Antibody mutations against ribosomal protein L29

A helical tyrosine, met by both antibody chains, stood out at the modelled binding site on 50S ribosomal protein L29 from Planomicrobium sp. MB-3u-38. All structures and outcomes here came from computer prediction, not from measurement in an assay.

Target: MPTLSELMKGSEKLKFQILQQRMMEAPTYLTSLYFKLRADAVLRRAERRILREAKGRQKRKSRKGC

Starting antibody Fv: VH: EVQLVESGGGLVQPGGSLRLSCEASEINLGSYYMNWVRQAPGKGLEWVSIIDDNGNTAYADSVKGRFTISRDNSKNTMYLQMNSLRAEDTAVYYCARLNFYFAFDFWGQGTLVTVSS VL: QSVLTQPPSVSAAPGQKVTISCSGSSSNIGGFPVSWYQQLPGTAPKLLIYDNNNRPSGIPDRFSGSKSGTSATLGITGLQTGDEADYYCGTYDGSSNTLVFGGGTKLTVL

Computed backbone of the complex, before any changes:
Amino acid sequence: MPTLSELMKGSEKLKFQILQQRMMEAPTYLTSLYFKLRADAVLRRAERRILREAKGRQKRKSRKGC
Amino acid sequence: EVQLVESGGGLVQPGGSLRLSCEASEINLGSYYMNWVRQAPGKGLEWVSIIDDNGNTAYADSVKGRFTISRDNSKNTMYLQMNSLRAEDTAVYYCARLNFYFAFDFWGQGTLVTVSS
Amino acid sequence: QSVLTQPPSVSAAPGQKVTISCSGSSSNIGGFPVSWYQQLPGTAPKLLIYDNNNRPSGIPDRFSGSKSGTSATLGITGLQTGDEADYYCGTYDGSSNTLVFGGGTKLTVL
Repeated sequence: MPTLSELMKGSEKLKFQILQQRMMEAPTYLTSLYFKLRADAVLRRAERRILREAKGRQKRKSRKGC
Repeated sequence: EVQLVESGGGLVQPGGSLRLSCEASEINLGSYYMNWVRQAPGKGLEWVSIIDDNGNTAYADSVKGRFTISRDNSKNTMYLQMNSLRAEDTAVYYCARLNFYFAFDFWGQGTLVTVSS
Repeated sequence: QSVLTQPPSVSAAPGQKVTISCSGSSSNIGGFPVSWYQQLPGTAPKLLIYDNNNRPSGIPDRFSGSKSGTSATLGITGLQTGDEADYYCGTYDGSSNTLVFGGGTKLTVL
């Protein structure tokens, strides 16, 4: 079963890594939480894209089998 | 639909205590960054406290040491324990969810706390 | 004495447009996303704009947001009497490590 990391684009992975580093370097809890939330948003957006693309492939397979 | 319902407000004397509750439907509170925001009568909005999905908390300076935010995931309910209440704590207290962009995207209808002699 | 400064009131006629400003600093508006809230009389606040210029689902496109430097602006076109409300900007303030709101702006539609 492929992981989200295996299906993410390189640009999505890079953005996530930068936000995680800013989260770890943040001087206060709420600044750290802000970057955590932005990193989580990258993952959520990637998951929605991957699911949308998988649904499209599934629809094409169903039509081919006729 | 998502609903947040506050309760526990009322009239209390200075130095007294109250516990506010916020019960959620259609969302699991433990998965979100939940907040208390207050509004004194005729005044603006003031952020009070946050609890994150791991149980970490933060408070506005005006309430530190007197207020405690907490959550009971089994009841899908967030609380605000308010001790050593002062007249300036008089406000409508809202529970609110913080989204991924640090914006409050769902609000309850509020519960009124009046601190008066 | 809000960290974020808004005009106390603005007014315009139905059908006209209005802007509401929110002035801050590099520690807040300059570094973090701005949100806007509408509070109709006797009701809870409602999110109008997040991440400076995005509308949540259900908010009509006559509401718009923008940010430049340390200031943000809410624009409302095609004013309706139902737009009469208090409007607040909000953001994170990295110097105080708190979430902050402007003092609010009362919009009157004449």

Numbering ran sequentially along each chain. HC and LC mark the antibody's heavy and light chains, and numbered residues without either label belong to the target. That tyrosine, Tyr34, lay among the hydrophobic Leu30, Leu33 and Leu37. Thr28, Tyr29 and Thr31 offered hydrogen bonds at one end of the site, and charged residues lined the other. The starting Fv served as the initial working design.

The first mutant changed LC tyrosine 92 to phenylalanine in CDR-L3. The tyrosine had rested against Leu30 and Thr31, hydrogen bonding to the latter's side chain and backbone. The predicted effect was negative. No reliable pose emerged, but since only a hydroxyl was removed, lost hydrogen bonding was the likely cause.

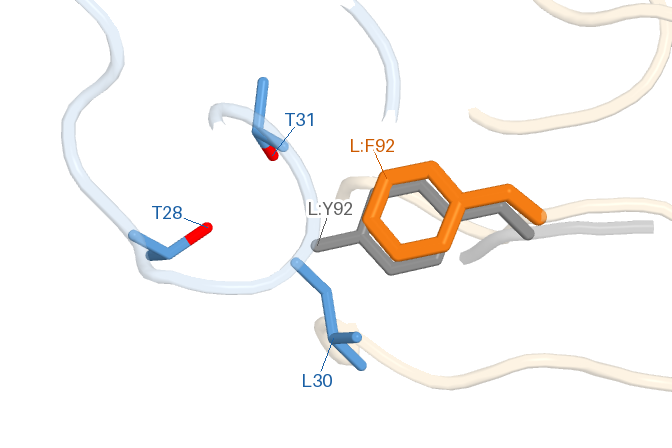
LC tyrosine 92 (gray) to phenylalanine (orange), with target Thr28, Leu30 and Thr31 (blue). In every panel, a dashed line is a polar contact in that particular model; only those that persist from model to model count as bonds in the text.

In CDR-L1, LC phenylalanine 32 to isoleucine replaced a ring that lay against Tyr34. This mutant was less likely to bind, by the model, and its placement was uncertain. A branched aliphatic group may have matched the target's ring less well than a flat aromatic one.

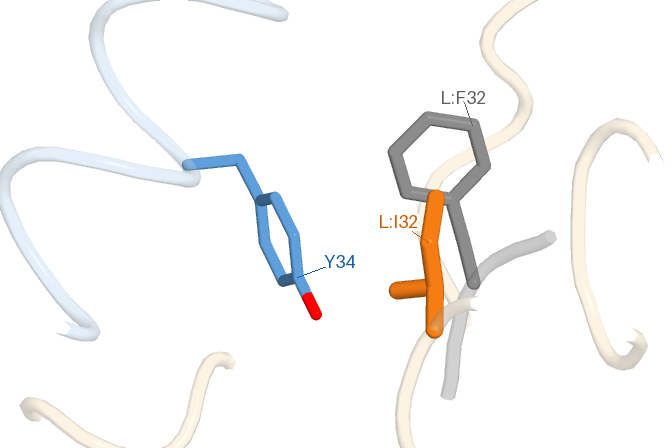
LC phenylalanine 32 to isoleucine, beside target Tyr34.

HC phenylalanine 102 to tryptophan enlarged the CDR-H3 residue touching Leu33, Tyr34 and Leu37. The mutation had a negative predicted effect. Tryptophan reached the same partners and HC Phe100 gained contact with Asp40, but HC Asp52 no longer packed against Tyr29. The larger ring perhaps shifted the helix in its seat.

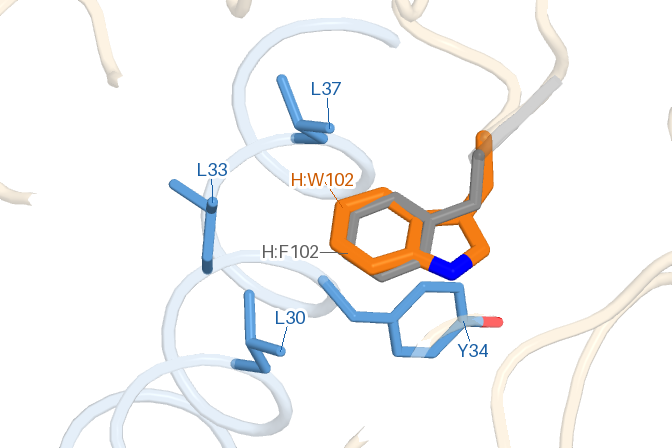
HC phenylalanine 102 to tryptophan, with target Leu33, Tyr34 and Leu37.

Next came HC aspartate 52 to asparagine in CDR-H2, where the aspartate both touched and hydrogen bonded to Tyr29. By the model, binding became far less likely. The complex was too uncertain to inspect, but the two side chains are nearly the same shape, which suggested that the charged carboxylate mattered.

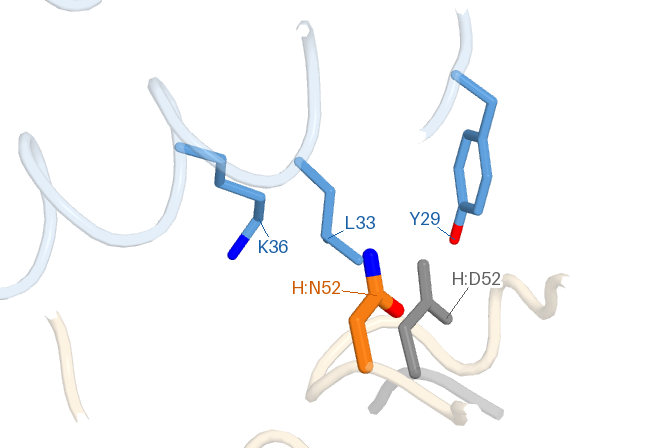
HC aspartate 52 to asparagine, near target Tyr29, Leu33 and Lys36.

HC phenylalanine 102 to methionine put a flexible chain where the ring had met Leu33, Tyr34 and Leu37. The effect was predicted to be negative, and no dependable arrangement was found. Hydrophobic character alone apparently could not replace a rigid, flat surface.

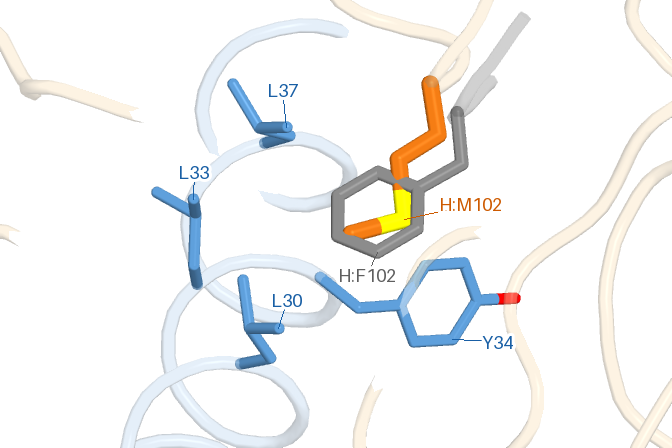
HC phenylalanine 102 to methionine, among target Leu33, Tyr34 and Leu37.

HC alanine 58 to arginine replaced a CDR-H2 methyl group tucked against Tyr29 and Leu30. The model judged this mutant less likely to bind and could not place it with confidence. A long, charged side chain probably fitted poorly in that close, largely nonpolar spot.

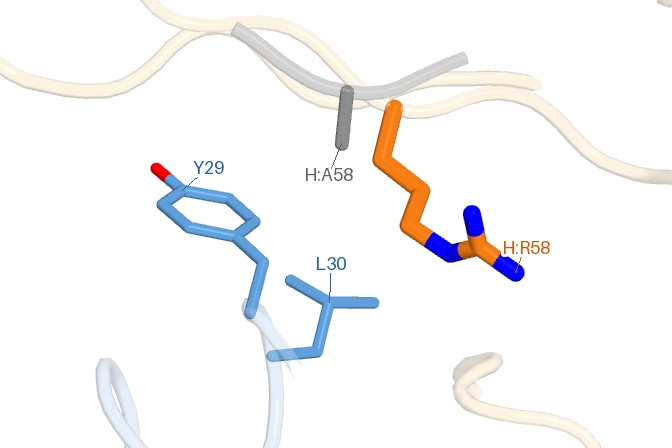
HC alanine 58 to arginine, beside target Tyr29 and Leu30.

With HC phenylalanine 102 to leucine, a smaller branched group replaced the ring contacting Leu33, Tyr34 and Leu37. The predicted effect was strongly negative. There was no trustworthy pose, though leucine plausibly lacked the reach to span that patch.

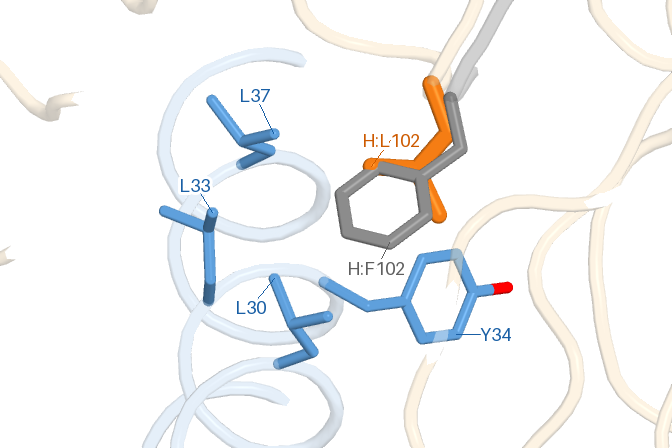
HC phenylalanine 102 to leucine, with target Leu33, Tyr34 and Leu37.

HC tyrosine 101 to glycine removed the CDR-H3 side chain leaning on Arg38. Binding was less likely, by the model, and the geometry was left unresolved. Either the missing ring or the extra loop flexibility that glycine allows could have been responsible.

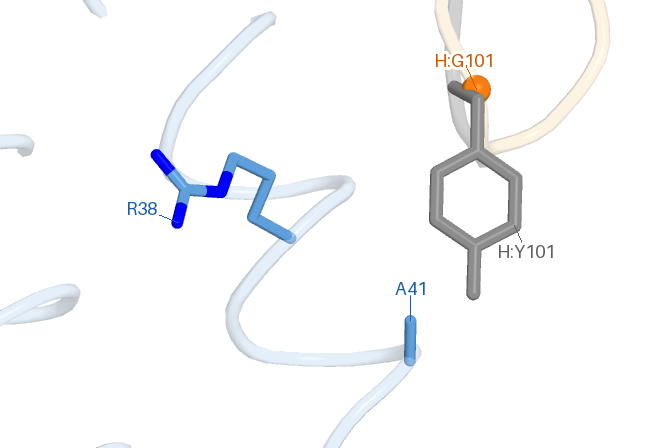
HC tyrosine 101 to glycine, near target Arg38 and Ala41.

LC tyrosine 92 to asparagine put a small amide in place of the residue that touched Leu30 and hydrogen bonded to Thr31. The predicted effect was neutral, and the mutation was not kept. Asparagine retained a hydrogen bond to Thr31, which LC Phe32 now also touched. LC Asn97 traded its hydrogen bond to Thr28 for bonds to the Tyr29 and Leu30 backbone, while HC Ala58 lost Leu30 and HC Phe100 lost Ala41. Set beside the phenylalanine mutant, this suggested that a polar partner for Thr31 mattered more than the ring.

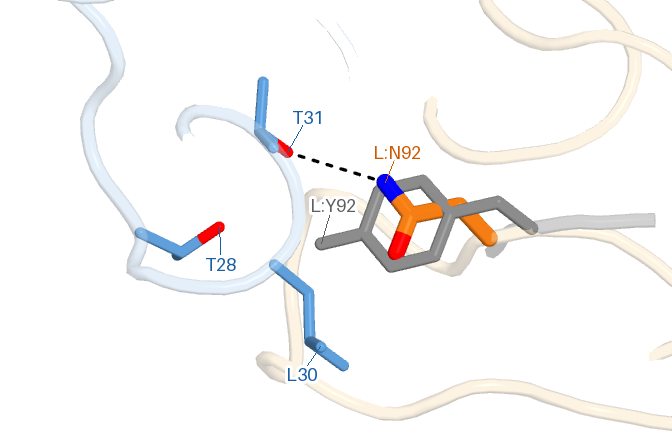
LC tyrosine 92 to asparagine, with target Thr28, Leu30 and Thr31.

HC phenylalanine 102 to isoleucine introduced branching next to the backbone, at the position facing Leu33, Tyr34 and Leu37. The mutant was far less likely to bind, by the model. It gave no convincing complex, and isoleucine presumably covered the patch as poorly as leucine had.

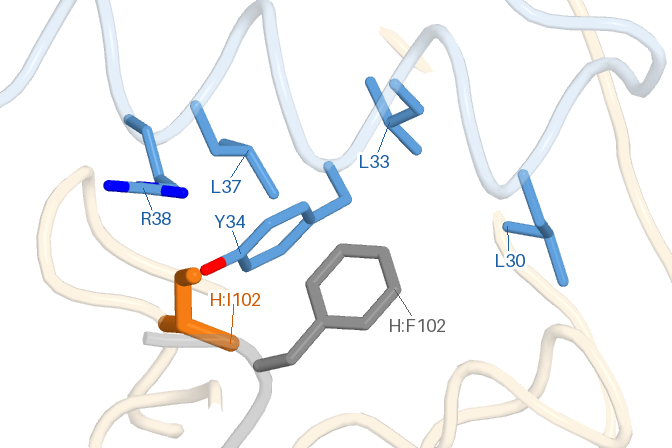
HC phenylalanine 102 to isoleucine, among target Leu33, Tyr34, Leu37 and Arg38.

HC threonine 57 to glutamate added a charge at a CDR-H2 position that only grazed Tyr29. Predicted binding was about the same, so threonine stayed. Glutamate made equally faint contact, as might be expected at the rim of an interface.

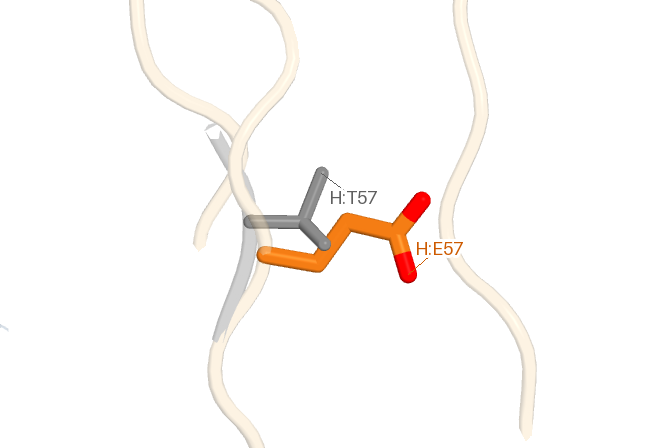
HC threonine 57 to glutamate, with no target residue near enough to draw.

HC phenylalanine 102 to valine sharply shortened the side chain lying on Leu33, Tyr34 and Leu37. A large negative effect was predicted, with no well-defined pose. Valine was probably too small to fill the space the ring had left.

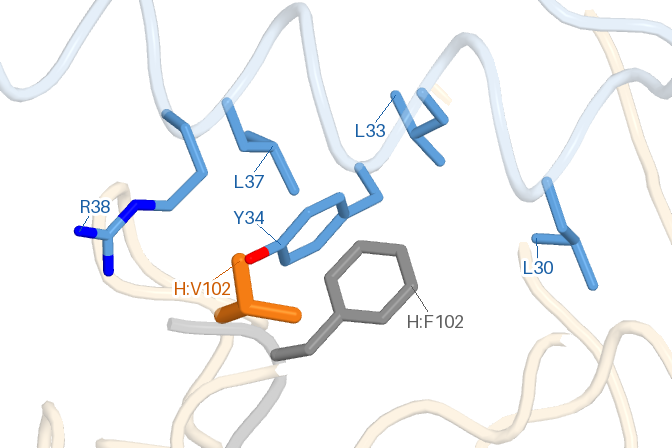
HC phenylalanine 102 to valine, with target Leu33, Tyr34, Leu37 and Arg38.

HC aspartate 52 to glutamate lengthened the acid that hydrogen bonded to Tyr29. The model rated binding less likely and yielded no reliable contacts. The penalty was smaller than with asparagine, hinting that keeping the charge helped but that its position also counted.

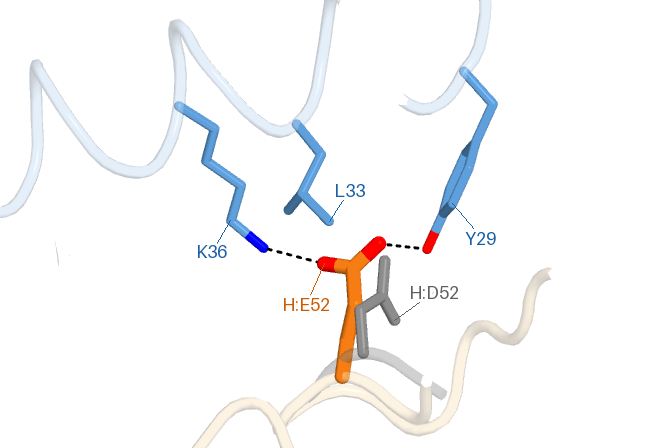
HC aspartate 52 to glutamate, near target Tyr29, Leu33 and Lys36.

In CDR-H3, HC phenylalanine 100 to isoleucine replaced a ring spread over Leu37, Ala41 and Arg44. The prediction hardly moved, and the working design kept phenylalanine. Isoleucine merely brushed those residues, so close packing there seemed to contribute little.

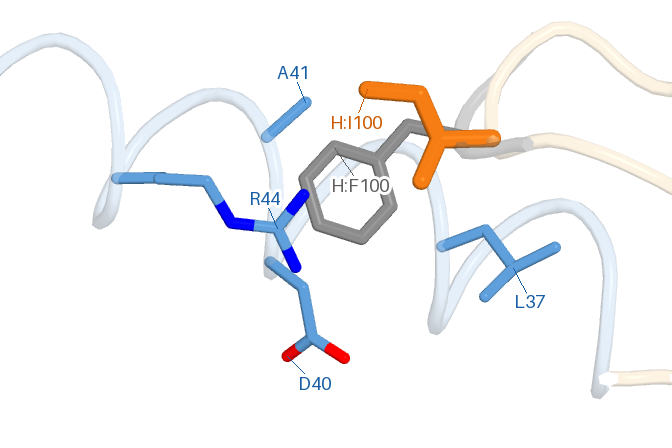
HC phenylalanine 100 to isoleucine, with target Leu37, Asp40, Ala41 and Arg44.

HC aspartate 53 to tryptophan exchanged the CDR-H2 salt-bridge partner of Lys36 for a bulky ring. This mutant was about as likely to bind, by the model, and was not adopted. Tryptophan only skimmed Lys36. The bridge was apparently dispensable, as those exposed to water often are.

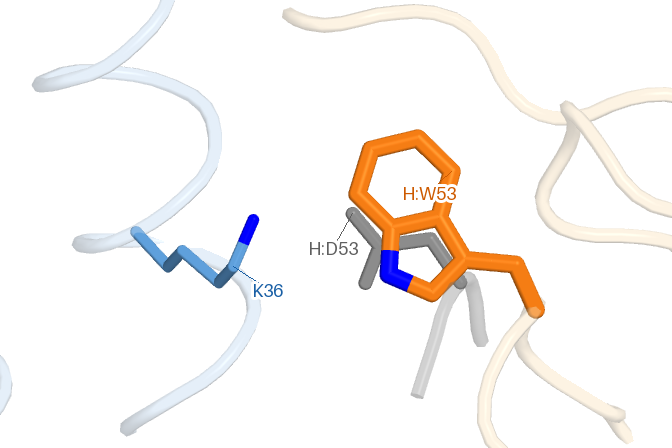
HC aspartate 53 to tryptophan, beside target Lys36.

In CDR-H1, HC tyrosine 33 to arginine replaced a residue that lay against Leu33 and Leu37 and hydrogen bonded to Lys36. The predicted effect was strongly positive, and this mutant became the working design. Arginine retained only the packing with Leu37, so the contacts did not explain the gain. Attraction to nearby Asp40 was possible, although no salt bridge was seen.

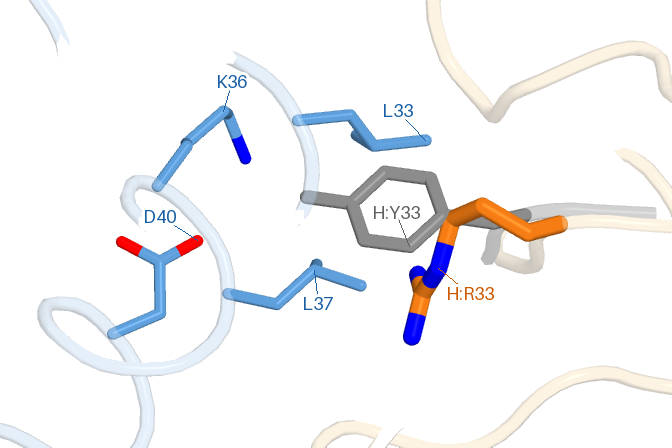
HC tyrosine 33 to arginine, with target Leu33, Lys36, Leu37 and Asp40.

On that background, HC alanine 58 to methionine extended the small side chain touching Tyr29 and Leu30. The predicted effect was negative, and alanine stayed. Methionine reached the same residues and found no new ones. Together with the arginine mutant at this position, it pointed to limited room, whatever the charge.

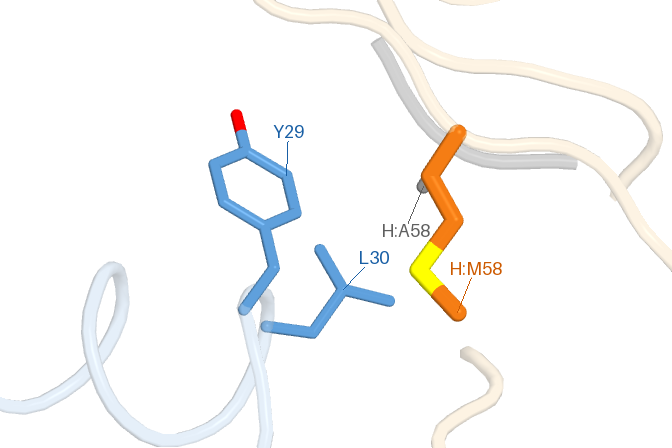
HC alanine 58 to methionine, beside target Tyr29 and Leu30.

LC proline 33 to alanine altered a CDR-L1 residue that sat against Tyr34. The mutant was more likely to bind than the working design, by the model, and replaced it. The alanine backbone hydrogen bonded to Tyr34, LC Phe32 gained contact with Phe35, and LC Asp51 in CDR-L2 formed a salt bridge with Arg38. Removing proline frees a backbone NH and relaxes the chain, which may have let the loop settle more closely on the helix.

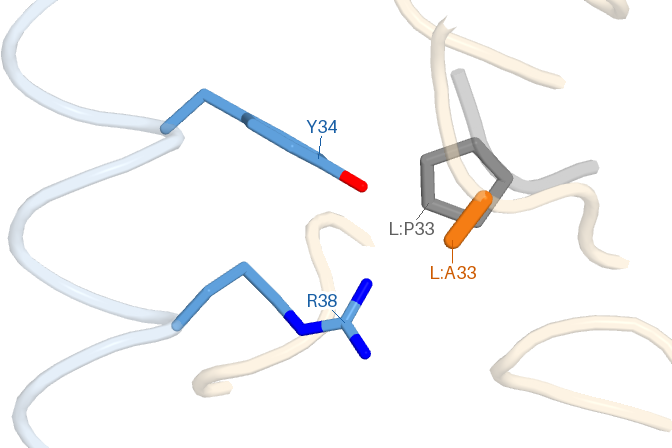
LC proline 33 to alanine, with target Tyr34 and Arg38.

The best design carried HC tyrosine 33 to arginine and LC proline 33 to alanine. By the model, it was far more likely to bind than the start, and its interface was predicted with confidence.

Final design: VH: EVQLVESGGGLVQPGGSLRLSCEASEINLGSYRMNWVRQAPGKGLEWVSIIDDNGNTAYADSVKGRFTISRDNSKNTMYLQMNSLRAEDTAVYYCARLNFYFAFDFWGQGTLVTVSS VL: QSVLTQPPSVSAAPGQKVTISCSGSSSNIGGFAVSWYQQLPGTAPKLLIYDNNNRPSGIPDRFSGSKSGTSATLGITGLQTGDEADYYCGTYDGSSNTLVFGGGTKLTVL

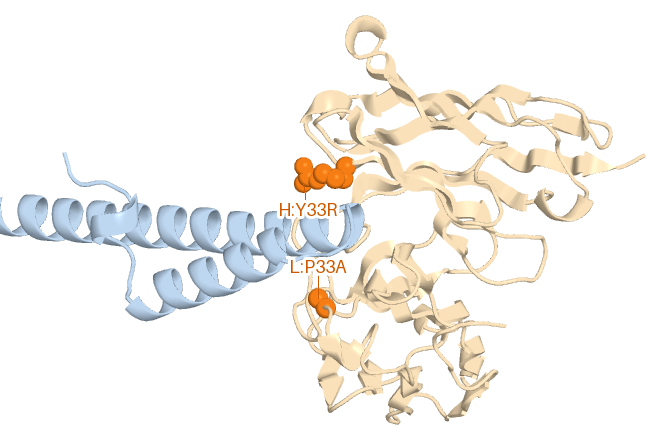
The whole final complex, with the target pale blue, the binder pale orange and the mutated side chains as orange spheres.

Overall, the predictions favored aromatic packing around Tyr34 and its neighboring leucines. Phenylalanine was preferred at HC 102 over every replacement tried, especially the branched aliphatic ones. LC Phe32 and HC Tyr101 each outperformed the single substitute tested, while HC Trp47 and HC Ile50 covered Leu30 but were never varied. At the polar end, the model favored a short acid at HC 52 for Tyr29, a hydrogen-bonding side chain at LC 92 for Thr31, and a small residue at HC 58.

The predicted gains came from arginine at HC 33, beside Leu37, and from alanine at LC 33, with its backbone bond to Tyr34. HC 53, HC 57 and HC 100 each tolerated the one change tried. The predictions argued against removing or enlarging the HC 102 ring, neutralizing or lengthening HC Asp52, crowding HC 58, and making LC 92 nonpolar.